# Designing a minibinder against a nucleoside 2-deoxyribosyltransferase-like protein

The target is a nucleoside 2-deoxyribosyltransferase-like protein from Candidatus Saccharimonadia, and the sequence used may represent one domain of it. The binding site lies along its C-terminal helix and the loop leading into it. All structures and binding effects described here come from prediction rather than experiment.

Target sequence: MRVISPDNRGLHEILPSVDLFLAGGITNCPDWQAEALALLSNQDITVANPRRKRALAFQGKGATHQIEWEYEYLKRARVVLFWFPKESLCPIALFELGKELESGSRVVIGVHPEYSRRFDVITQVRCYDPEFPVYDKLADVVVAAQLALNY

Starting binder, 72 residues: MSQFERNRETALALLDEAEAILAQPNPDKQEAIGLLMKAHRLYAKMSQAPEDEEKTEQVRTFYIRHVAIANQ

Predicted complex (target, then binder):
Amino acid sequence: MRVISPDNRGLHEILPSVDLFLAGGITNCPDWQAEALALLSNQDITVANPRRKRALAFQGKGATHQIEWEYEYLKRARVVLFWFPKESLCPIALFELGKELESGSRVVIGVHPEYSRRFDVITQVRCYDPEFPVYDKLADVVVAAQLALNY
Amino acid sequence: MSQFERNRETALALLDEAEAILAQPNPDKQEAIGLLMKAHRLYAKMSQAPEDEEKTEQVRTFYIRHVAIANQ
């Protein structure tokens, strides 16, 4: 497994594609990305992880680089995993989910049962596709991603 | 029959079929993975509403088998 992040690769060395993008909560929530990576550690895949080692300011050159990095790798991922934790609203992840569903990207969706806007997410996804699964547990959405990557 | 029981029967049949495909000398892995994806969606429904300890144990047993097949 290869992991790329904004910390170790800039846009000047952008990869033509990645297998998986880990979209979702970063600020004020547990490092669920690390848990997802541990579950995938034996897979021969490249994963784009937008979570940095150190937090950035919300504006300026570093924030612009982060936003542009996420924009490019969301486009280049074979599968996009969304996780909405209970600790954070994740407003950028909500924005990205709407974009990725409309574009027809291959998406797997997980929402913690106590996520504050869970009903909104489930209802919007149902409007998009009544049979589209939304998983309650991080481990289950990771299995869905693994199956989608090997399909 | 309850919705949980219908979902469980369907999901078990999907696992049986995926396992049979993977046991062939030159398995159609795409077909087997498609069956596992359908089984995983049914598992998600089953896991959201177990009503008693028997159903909770059935969900746990199903998950262990499902993941084992997916990792073949």
């Amino acid at each position: 497994m290869r992991v790329i992040s904004p910390d170790n690769r800039g846009l000047h060395e952008i990869l033509p594609s990645v297998d998986l993008f880990l979209a979702g909560g970063i600020t004020n929530c547990p490092d669920w990305q690390a848990e997802a990576l541990a579950l995938l550690s034996n897979q021969d895949i490249t994963v784009a992880n937008p979570r940095r080692k150190r937090a950035l300011a919300f504006q300026g050159k570093g924030a612009t680089h982060q936003i542009e990095w996420e924009y490019e790798y969301l486009k280049r991922a074979r599968v996009v995993l969304f996780w909405f934790p209970k600790e954070s609203l994740c407003p950028i992840a909500l924005f990205e989910l709407g974009k990725e569903l409309e574009s027809g990207s291959r998406v797997v969706i997980g929402v913690h049962p106590e996520y504050s806007r869970r009903f909104d997410v489930i209802t919007q996804v149902r409007c998009y596709d009544p049979e589209f699964p939304v998983y309650d547990k991080l481990a289950d959405v990771v299995v869905a991603a693994q199956l989608a990557l090997n399909y | 029959m309850s919705q949980f029981e219908r979902n469980r029967e369907t999901a078990l049949a999907l696992l049986d079929e995926a396992e049979a495909i993977l046991a062939q000398p030159n398995p159609d892995k795409q077909e087997a993975i498609g069956l596992l994806m359908k089984a995983h969606r049914l598992y998600a429904k089953m896991s959201q509403a177990p009503e008693d300890e028997e159903k909770t144990e059935q969900v746990r047993t199903f998950y262990i088998r499902h993941v084992a097949i997916a990792n073949q």

The starting binder meets the target mainly through helix 2. Its Gln30, Ile33, Leu36 and Met37 cover the area around target Leu147 and Tyr151, His40 sits mid-site, and Arg41, Tyr43, Ala44 and Gln48 line the stretch from target Pro133 to Asp140. Asn71, on helix 3, reaches target Gln146.

A script chooses the substitutions, and each mutant is compared with the parent sequence, the best design up to that point. Substitutions are always in the binder, and residues numbered above 72 always belong to the target.

## His40 to Leu, Tyr63 to His

His40 packs against target Tyr135, Asp140, Val143, Ala144 and Leu147 and hydrogen bonds to the Asp140 backbone. Tyr63, on helix 3, only grazes Ala139, Asp140 and Val143. This mutant is expected to reduce affinity and is set aside. His63 hydrogen bonds to Asp140, but Leu40 loses both Asp140 and Leu147. A leucine side chain cannot hydrogen bond, which may make it a poor match for this partly polar spot.

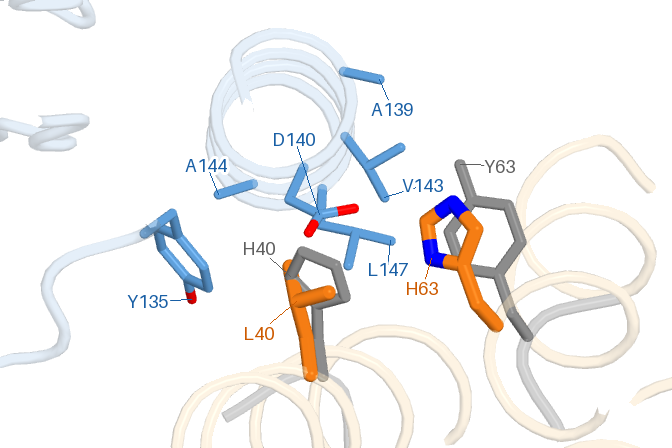
His40 to Leu and Tyr63 to His, with old side chains in gray, new ones in orange and target residues, including Tyr135, Asp140 and Leu147, in blue. Only one of the repeated predictions is pictured each time, with dashes for its possible hydrogen bonds; the text counts only contacts that most of the models share.

## Arg41 to Gln, Tyr43 to Ile, Gln48 to Tyr

Arg41 rests on target Pro133, Tyr43 lies against Asp140, and Gln48 hydrogen bonds to Asp136. Replacing all three is expected to reduce affinity sharply, so the parent sequence stands. The model finds no reliable placement for the binder, and the individual effects cannot be separated.

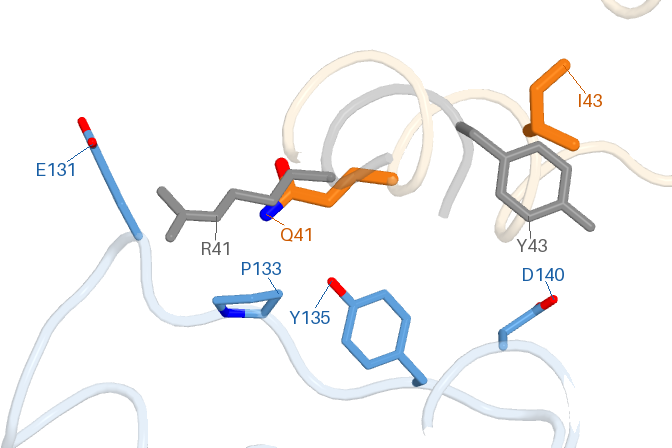
Arg41 to Gln and Tyr43 to Ile near target Glu131, Pro133, Tyr135 and Asp140.

## Arg41 to Leu, Gln48 to Asn

Here the substitutions affect the contacts of Arg41 with target Pro133 and of Gln48 with Asp136, leaving Tyr43 in place. A large reduction in affinity is expected, and neither is kept. The binding mode is again uncertain. Both mutants lacking Arg41 suggest that its long, charged side chain suits this loop, though both also alter position 48.

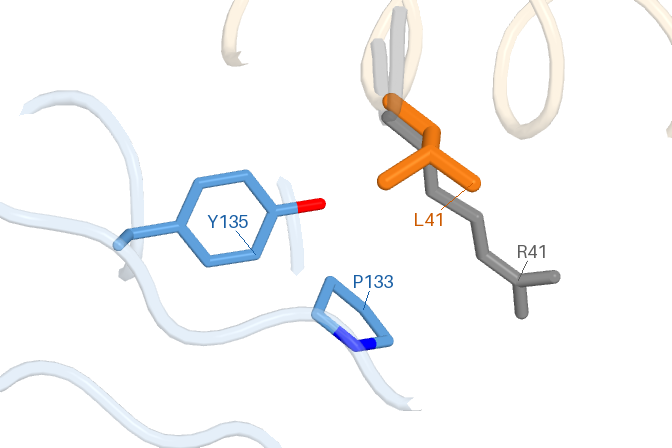
Arg41 to Leu beside target Pro133 and Tyr135.

## Ile33 to Glu, Gly34 to Ile

Ile33 packs against target Leu147, Asn150 and Tyr151, while Gly34 just brushes Tyr151. The pair is expected to reduce affinity greatly and is dropped. No dependable complex emerges. Glutamate would bring a charge onto a largely nonpolar patch, and isoleucine could crowd the space that glycine leaves open.

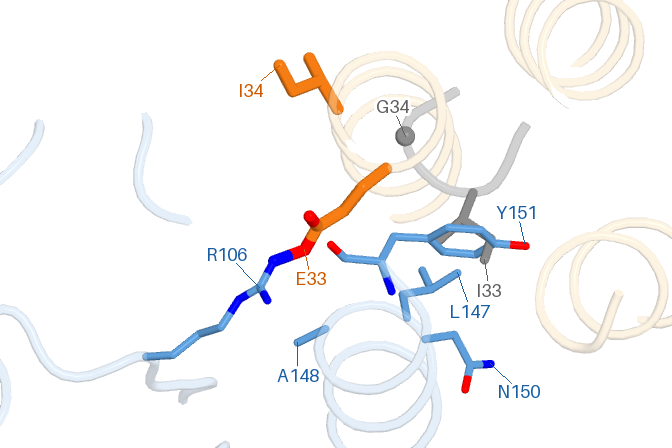
Ile33 to Glu and Gly34 to Ile near target Leu147, Asn150 and Tyr151.

## Met37 to Phe, His40 to Leu

Met37 lies on target Leu147 and Tyr151, a helical turn from His40 and its bond to the Asp140 backbone. Affinity is expected to fall, leaving the parent sequence unchanged. Phe37 keeps the methionine's partners, whereas Leu40 again gives up Asp140 and Leu147. That repeated loss is the likelier cause, and a new salt bridge from binder Lys45 to Glu131 apparently does not offset it.

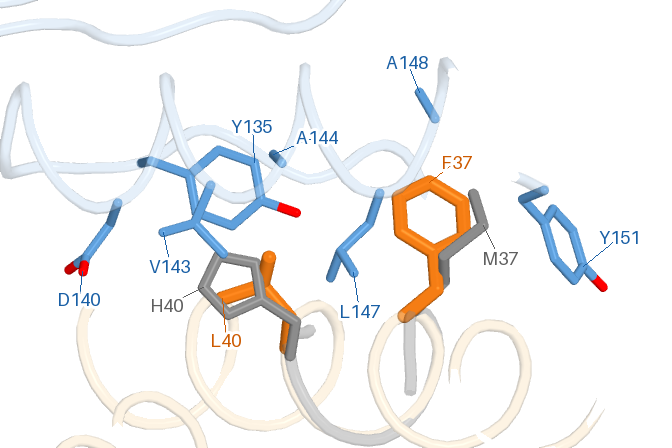
Met37 to Phe and His40 to Leu with target Tyr135, Asp140, Leu147 and Tyr151.

## Gln30 to Met, Gln48 to Asn

These residues sit at opposite ends of the interface, Gln30 against target Tyr151 and Gln48 bonded to Asp136. Changing them is expected to reduce affinity, and the mutant is discarded. Met30 still touches Tyr151, and the shorter Asn48 bonds to the Val134 backbone instead of Asp136. These small shifts do not clearly explain the decline. The complex does hold together with Asn48, which adds to the suspicion that losing Arg41 mattered earlier.

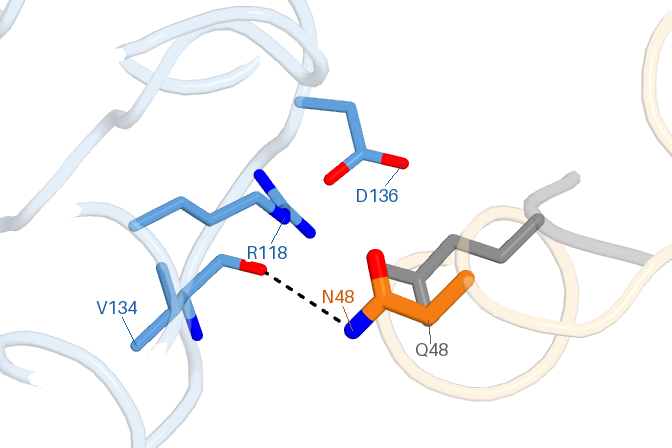
Gln48 to Asn near target Arg118, Val134 and Asp136.

## His40 to Met, Tyr43 to Asn

Both His40 and Tyr43 press against target Asp140, and the histidine also bonds to its backbone. The expected result is a steep reduction in affinity, so both are retained. The mutant cannot be placed with confidence. Removing both rings at once may leave the middle of the site poorly supported.

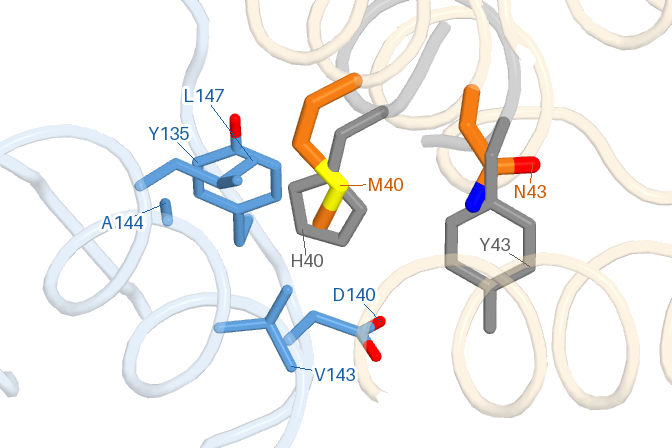
His40 to Met and Tyr43 to Asn facing target Tyr135, Asp140 and Val143.

## Ser47 to Thr, Ile64 to Tyr

Neither Ser47 on helix 2 nor Ile64 on helix 3 touches the target consistently. Together the substitutions are expected to enhance affinity, and this mutant becomes the parent sequence. The contacts offer no explanation: neither new side chain has a steady partner, and binder Gln48 loses its hold on Asp136. That bond therefore seems dispensable.

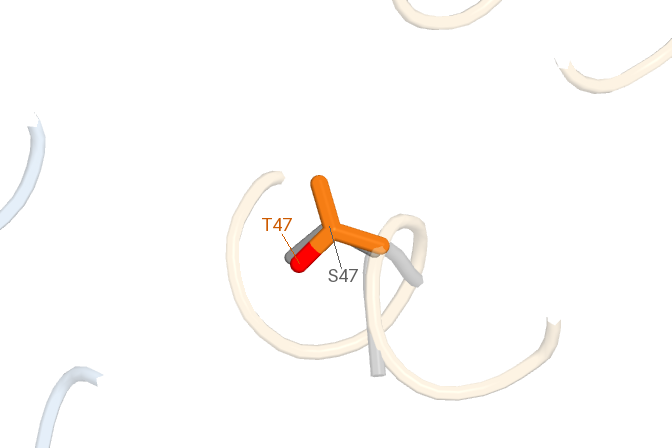
Ser47 to Thr, with no target residue near enough to be drawn.

## Gln48 to Ala, Glu51 to Ala, Asn71 to Leu

Gln48 now only skims target Asp136, Glu51 sits in a loop without a steady partner, and Asn71 hydrogen bonds to Gln146. An enhancement in affinity is expected, and all three substitutions carry forward. The alanines make no lasting contact, while Leu71 packs on Gln146 and Asn150. Binder Arg60 also gains a salt bridge to Asp140, and Ala44 reaches Pro133. Leucine may cover the carbon portions of the target's amide side chains better than asparagine, but its share of the gain is unknown.

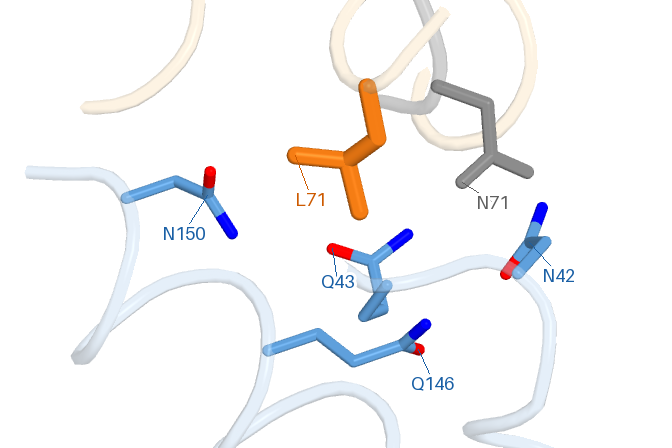
Asn71 to Leu beside target Gln43, Gln146 and Asn150.

## Tyr43 to Leu, Gln58 to Glu

In this parent sequence, Tyr43 both packs on and hydrogen bonds to target Asp140, and Gln58 has no regular contact. The mutant is expected to reduce affinity and is not adopted. Neither new residue engages the target steadily, and binder Leu36, Ala44 and Arg60 lose packing on Leu147, Pro133 and Asp140, respectively. In this setting, the tyrosine may help seat the binder.

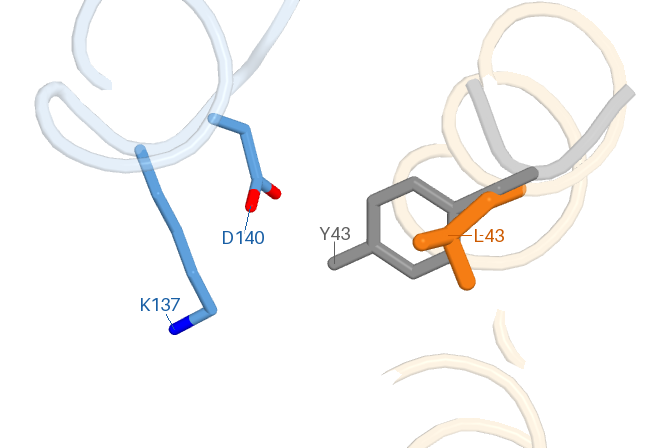
Tyr43 to Leu near target Lys137 and Asp140.

## Tyr43 to Leu, Phe62 to His

The tyrosine bonded to target Asp140 is now replaced along with Phe62, which has no steady target partner. This combination is also expected to reduce affinity, so the parent sequence stays. Leu43 and His62 form no stable contacts, binder Leu36 and Ala44 lose the same packing as before, and His40 loses its bond to the Asp140 backbone. The shared pattern implicates Leu43, at least in this background.

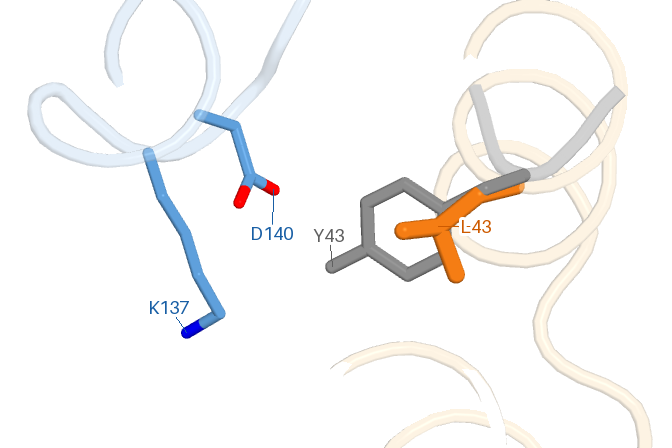
Tyr43 to Leu with target Lys137 and Asp140.

## Met37 to Ala, Leu71 to Tyr

Met37 covers target Leu147 and Tyr151, and Leu71 lies against Gln146 and Asn150. Affinity is expected to drop substantially, and the substitutions go no further. Tyr71 adds packing on the target's Gln43 and Leu147 and hydrogen bonds to Asn150 and the Gln146 backbone. Ala37 keeps its partners, but binder Ile33 loses Leu147 and Tyr151, and Gln30 loses Tyr151. The smaller alanine or the bulkier tyrosine may unseat this end of helix 2, outweighing the new bonds.

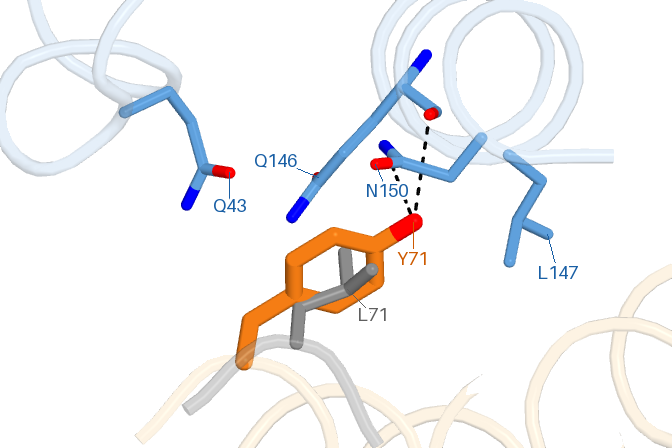
Leu71 to Tyr among target Gln43, Gln146, Leu147 and Asn150.

## Thr61 to Asp, Tyr63 to Ala

Thr61 has no steady target contact, while Tyr63 by now packs on Val143 and Leu147. The change is expected to enhance affinity, making this the new parent sequence. Neither new residue contacts the target consistently, and binder Arg60 loses its salt bridge to Asp140. His40, however, regains the Leu147 contact it lacked in the previous parent. Removing the large ring may let the helices settle more closely, although Asp61 could also contribute.

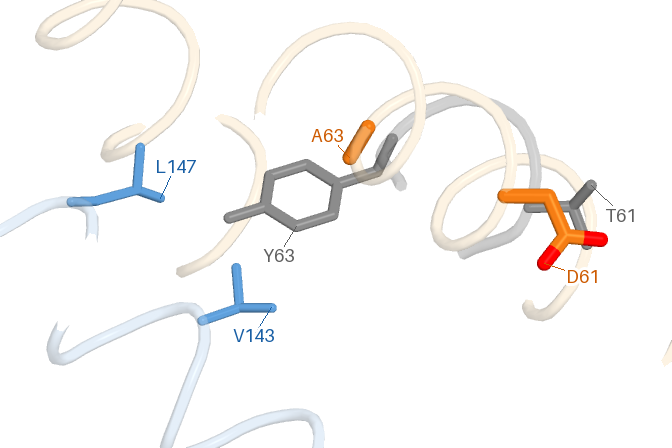
Thr61 to Asp and Tyr63 to Ala near target Val143 and Leu147.

## His40 to Leu, Val67 to Gln

His40 again reaches from target Tyr135 to Leu147, and Val67 packs on Val143 and Leu147. This pair is expected to reduce affinity markedly and is rejected. Leu40 loses Asp140 and Leu147 as before, and Gln67 keeps only Val143. Binder Tyr64, which hydrogen bonds to Asp140 in the parent, lets go as well. A polar glutamine on the hydrophobic strip probably compounds the loss of the histidine.

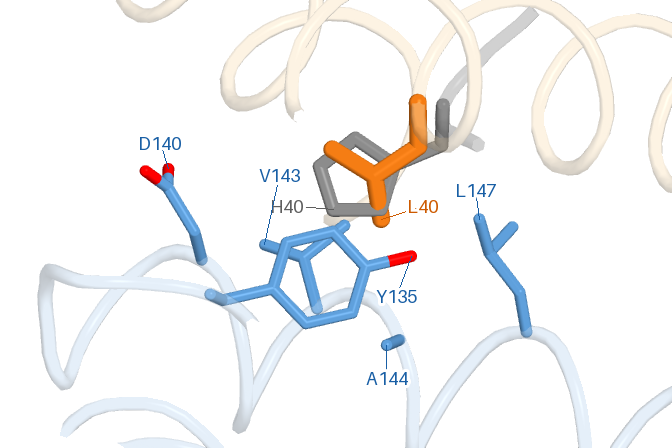
His40 to Leu facing target Tyr135, Asp140, Val143 and Leu147.

## Tyr43 to Leu, Gln58 to Glu, with Asp61 and Ala63 present

Tyr43 still packs on and hydrogen bonds to target Asp140, and Gln58 still lacks a steady partner. In this background the pair is expected to enhance affinity, and both substitutions join the parent sequence. Leu43 scarcely reaches Asp140, and Glu58 stays free. Binder Arg60, previously in an unfavorable position near the positively charged Lys137, now packs on Lys137 and Asp140 and forms a salt bridge with the aspartate. Removing the tyrosine may give the arginine room. Since the same pair was predicted to be harmful earlier, its effect appears to depend on positions 61 and 63.

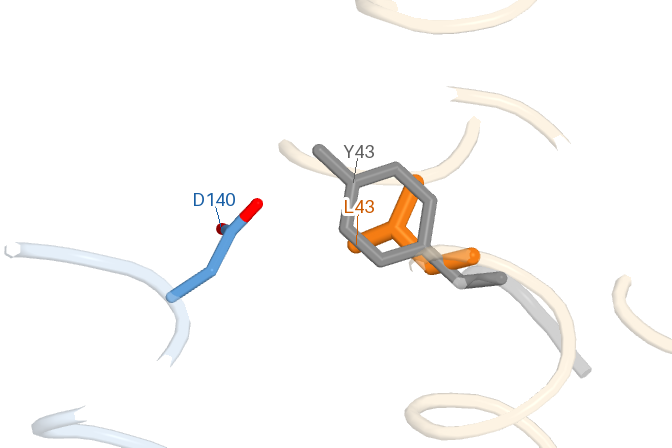
Tyr43 to Leu beside target Asp140.

## Leu36 to Tyr, Arg60 to His

Leu36 rests on target Leu147, and Arg60 lies against Lys137 while pairing with Asp140. A severe reduction in affinity is expected, so both stay as they are. No trustworthy arrangement of the complex is found. Tyrosine may be too large for position 36, and histidine lacks arginine's reach and dependable positive charge.

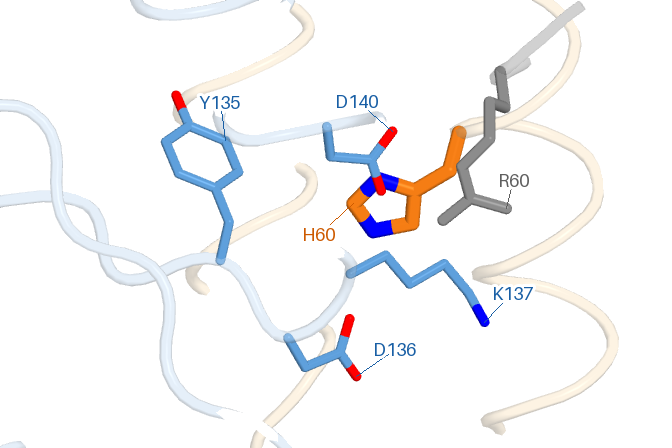
Arg60 to His near target Asp136, Lys137 and Asp140.

## Gly34 to Val, Met37 to Leu

Gly34 lies at the fringe of target Tyr151, and Met37 spans Tyr151 and Leu147. These substitutions are expected to reduce affinity and are left behind. Val34 makes no steady contact, Leu37 keeps only Tyr151, and binder Ile33 and Leu36 also lose Leu147. New contacts appear at the target loop, suggesting that the branched side chains tip helix 2 away from the hydrophobic patch.

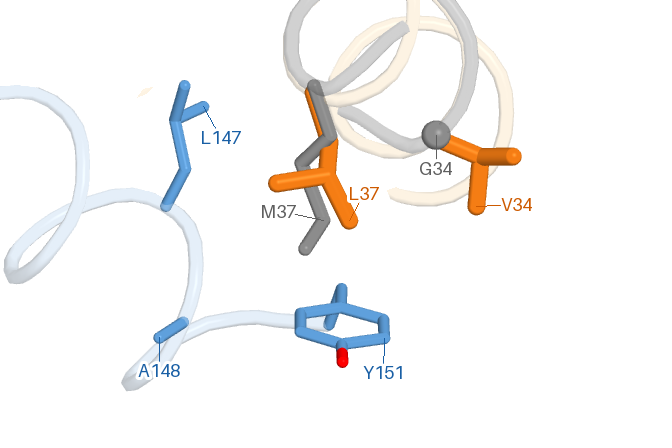
Gly34 to Val and Met37 to Leu near target Leu147, Ala148 and Tyr151.

## Lys45 to His, Ala48 to Tyr, Arg60 to Ser

Lys45 and Arg60 form salt bridges with target Glu131 and Asp140, respectively, while Ala48 hardly touches Asp136. The mutant is expected to reduce affinity by a wide margin and is not kept. His45 bonds to the Glu131 backbone, Ser60 bonds to Asp140, and Tyr48 packs on Arg126 and Val134. Neutral hydrogen bonds probably substitute poorly for the charge pairs, and binder Ile33 also loses Leu147.

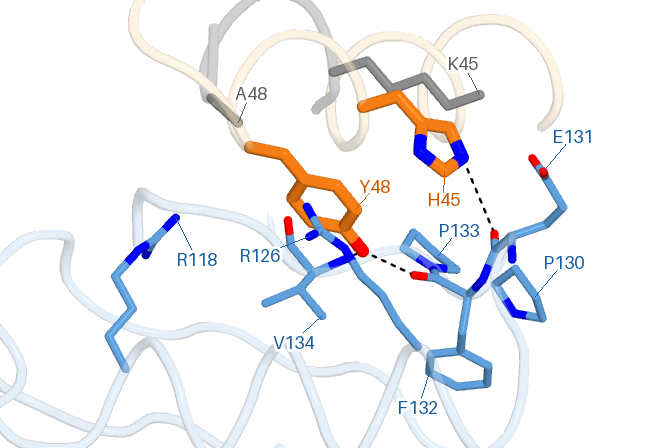
Lys45 to His and Ala48 to Tyr with target Arg126, Glu131 and Val134.

## His40 to Tyr, Ala48 to Gln, Tyr64 to Ile

His40 occupies the center of the site, and Ala48 sits at its edge by target Asp136. Tyr64 now packs on Ala139 and Val143 and bonds to both the side chain and backbone of Asp140. Affinity is expected to fall heavily, and the parent sequence is retained. Tyr40 hydrogen bonds to the Asp140 side chain but loses the backbone bond and Ala144. Gln48 bonds to the Val134 backbone, and Ile64 has no steady contact. A poorer central fit and the loss of Tyr64's interactions are both plausible causes.

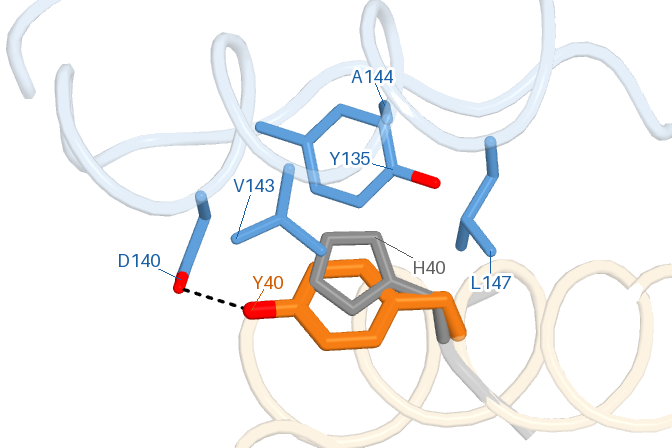
His40 to Tyr facing target Tyr135, Asp140, Val143, Ala144 and Leu147.

## The resulting design

The best design carries Leu43, Thr47, Ala48, Ala51, Glu58, Asp61, Ala63, Tyr64 and Leu71. It is expected to enhance affinity greatly over the starting binder, and its interface is predicted with confidence.

Final sequence: MSQFERNRETALALLDEAEAILAQPNPDKQEAIGLLMKAHRLLAKMTAAPADEEKTEEVRDFAYRHVAIALQ

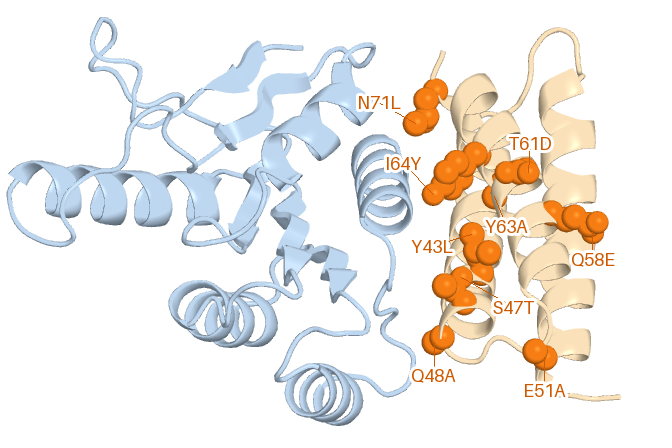
The final complex, with the target in pale blue, the binder in pale orange and side chains that differ from the start as orange spheres.

## What the predictions favor for this target

The predictions favor nonpolar cover for the target's Val143, Leu147 and Tyr151, supplied by binder Ile33, Leu36, Met37 and Val67. Leu71 extends it over Gln146 and Asn150, and Gln30 closes the end against Asn150 and Tyr151. Mutants that put polar or charged residues into this patch, resize its side chains or enlarge Gly34 all have lower predicted affinity.

At the center, the favored arrangement surrounds target Asp140. His40 combines ring packing with a bond to the aspartate's backbone, Tyr64 adds packing and hydrogen bonds, and Arg60 provides the opposite charge. Every mutant replacing His40 is predicted to bind less well, although each carries another substitution too. Along the target loop, the favored design keeps Arg41 on Pro133, Ala44 on Tyr135, Thr47 on Asp136 and the positive Lys45 opposite Glu131.

Alanine is sufficient at binder positions 48 and 63, and Leu43 is favored only once Asp61 and Ala63 are present. Above all, the predictions argue against adding contacts at the rim at the expense of the packing on target Leu147 or the network around Asp140.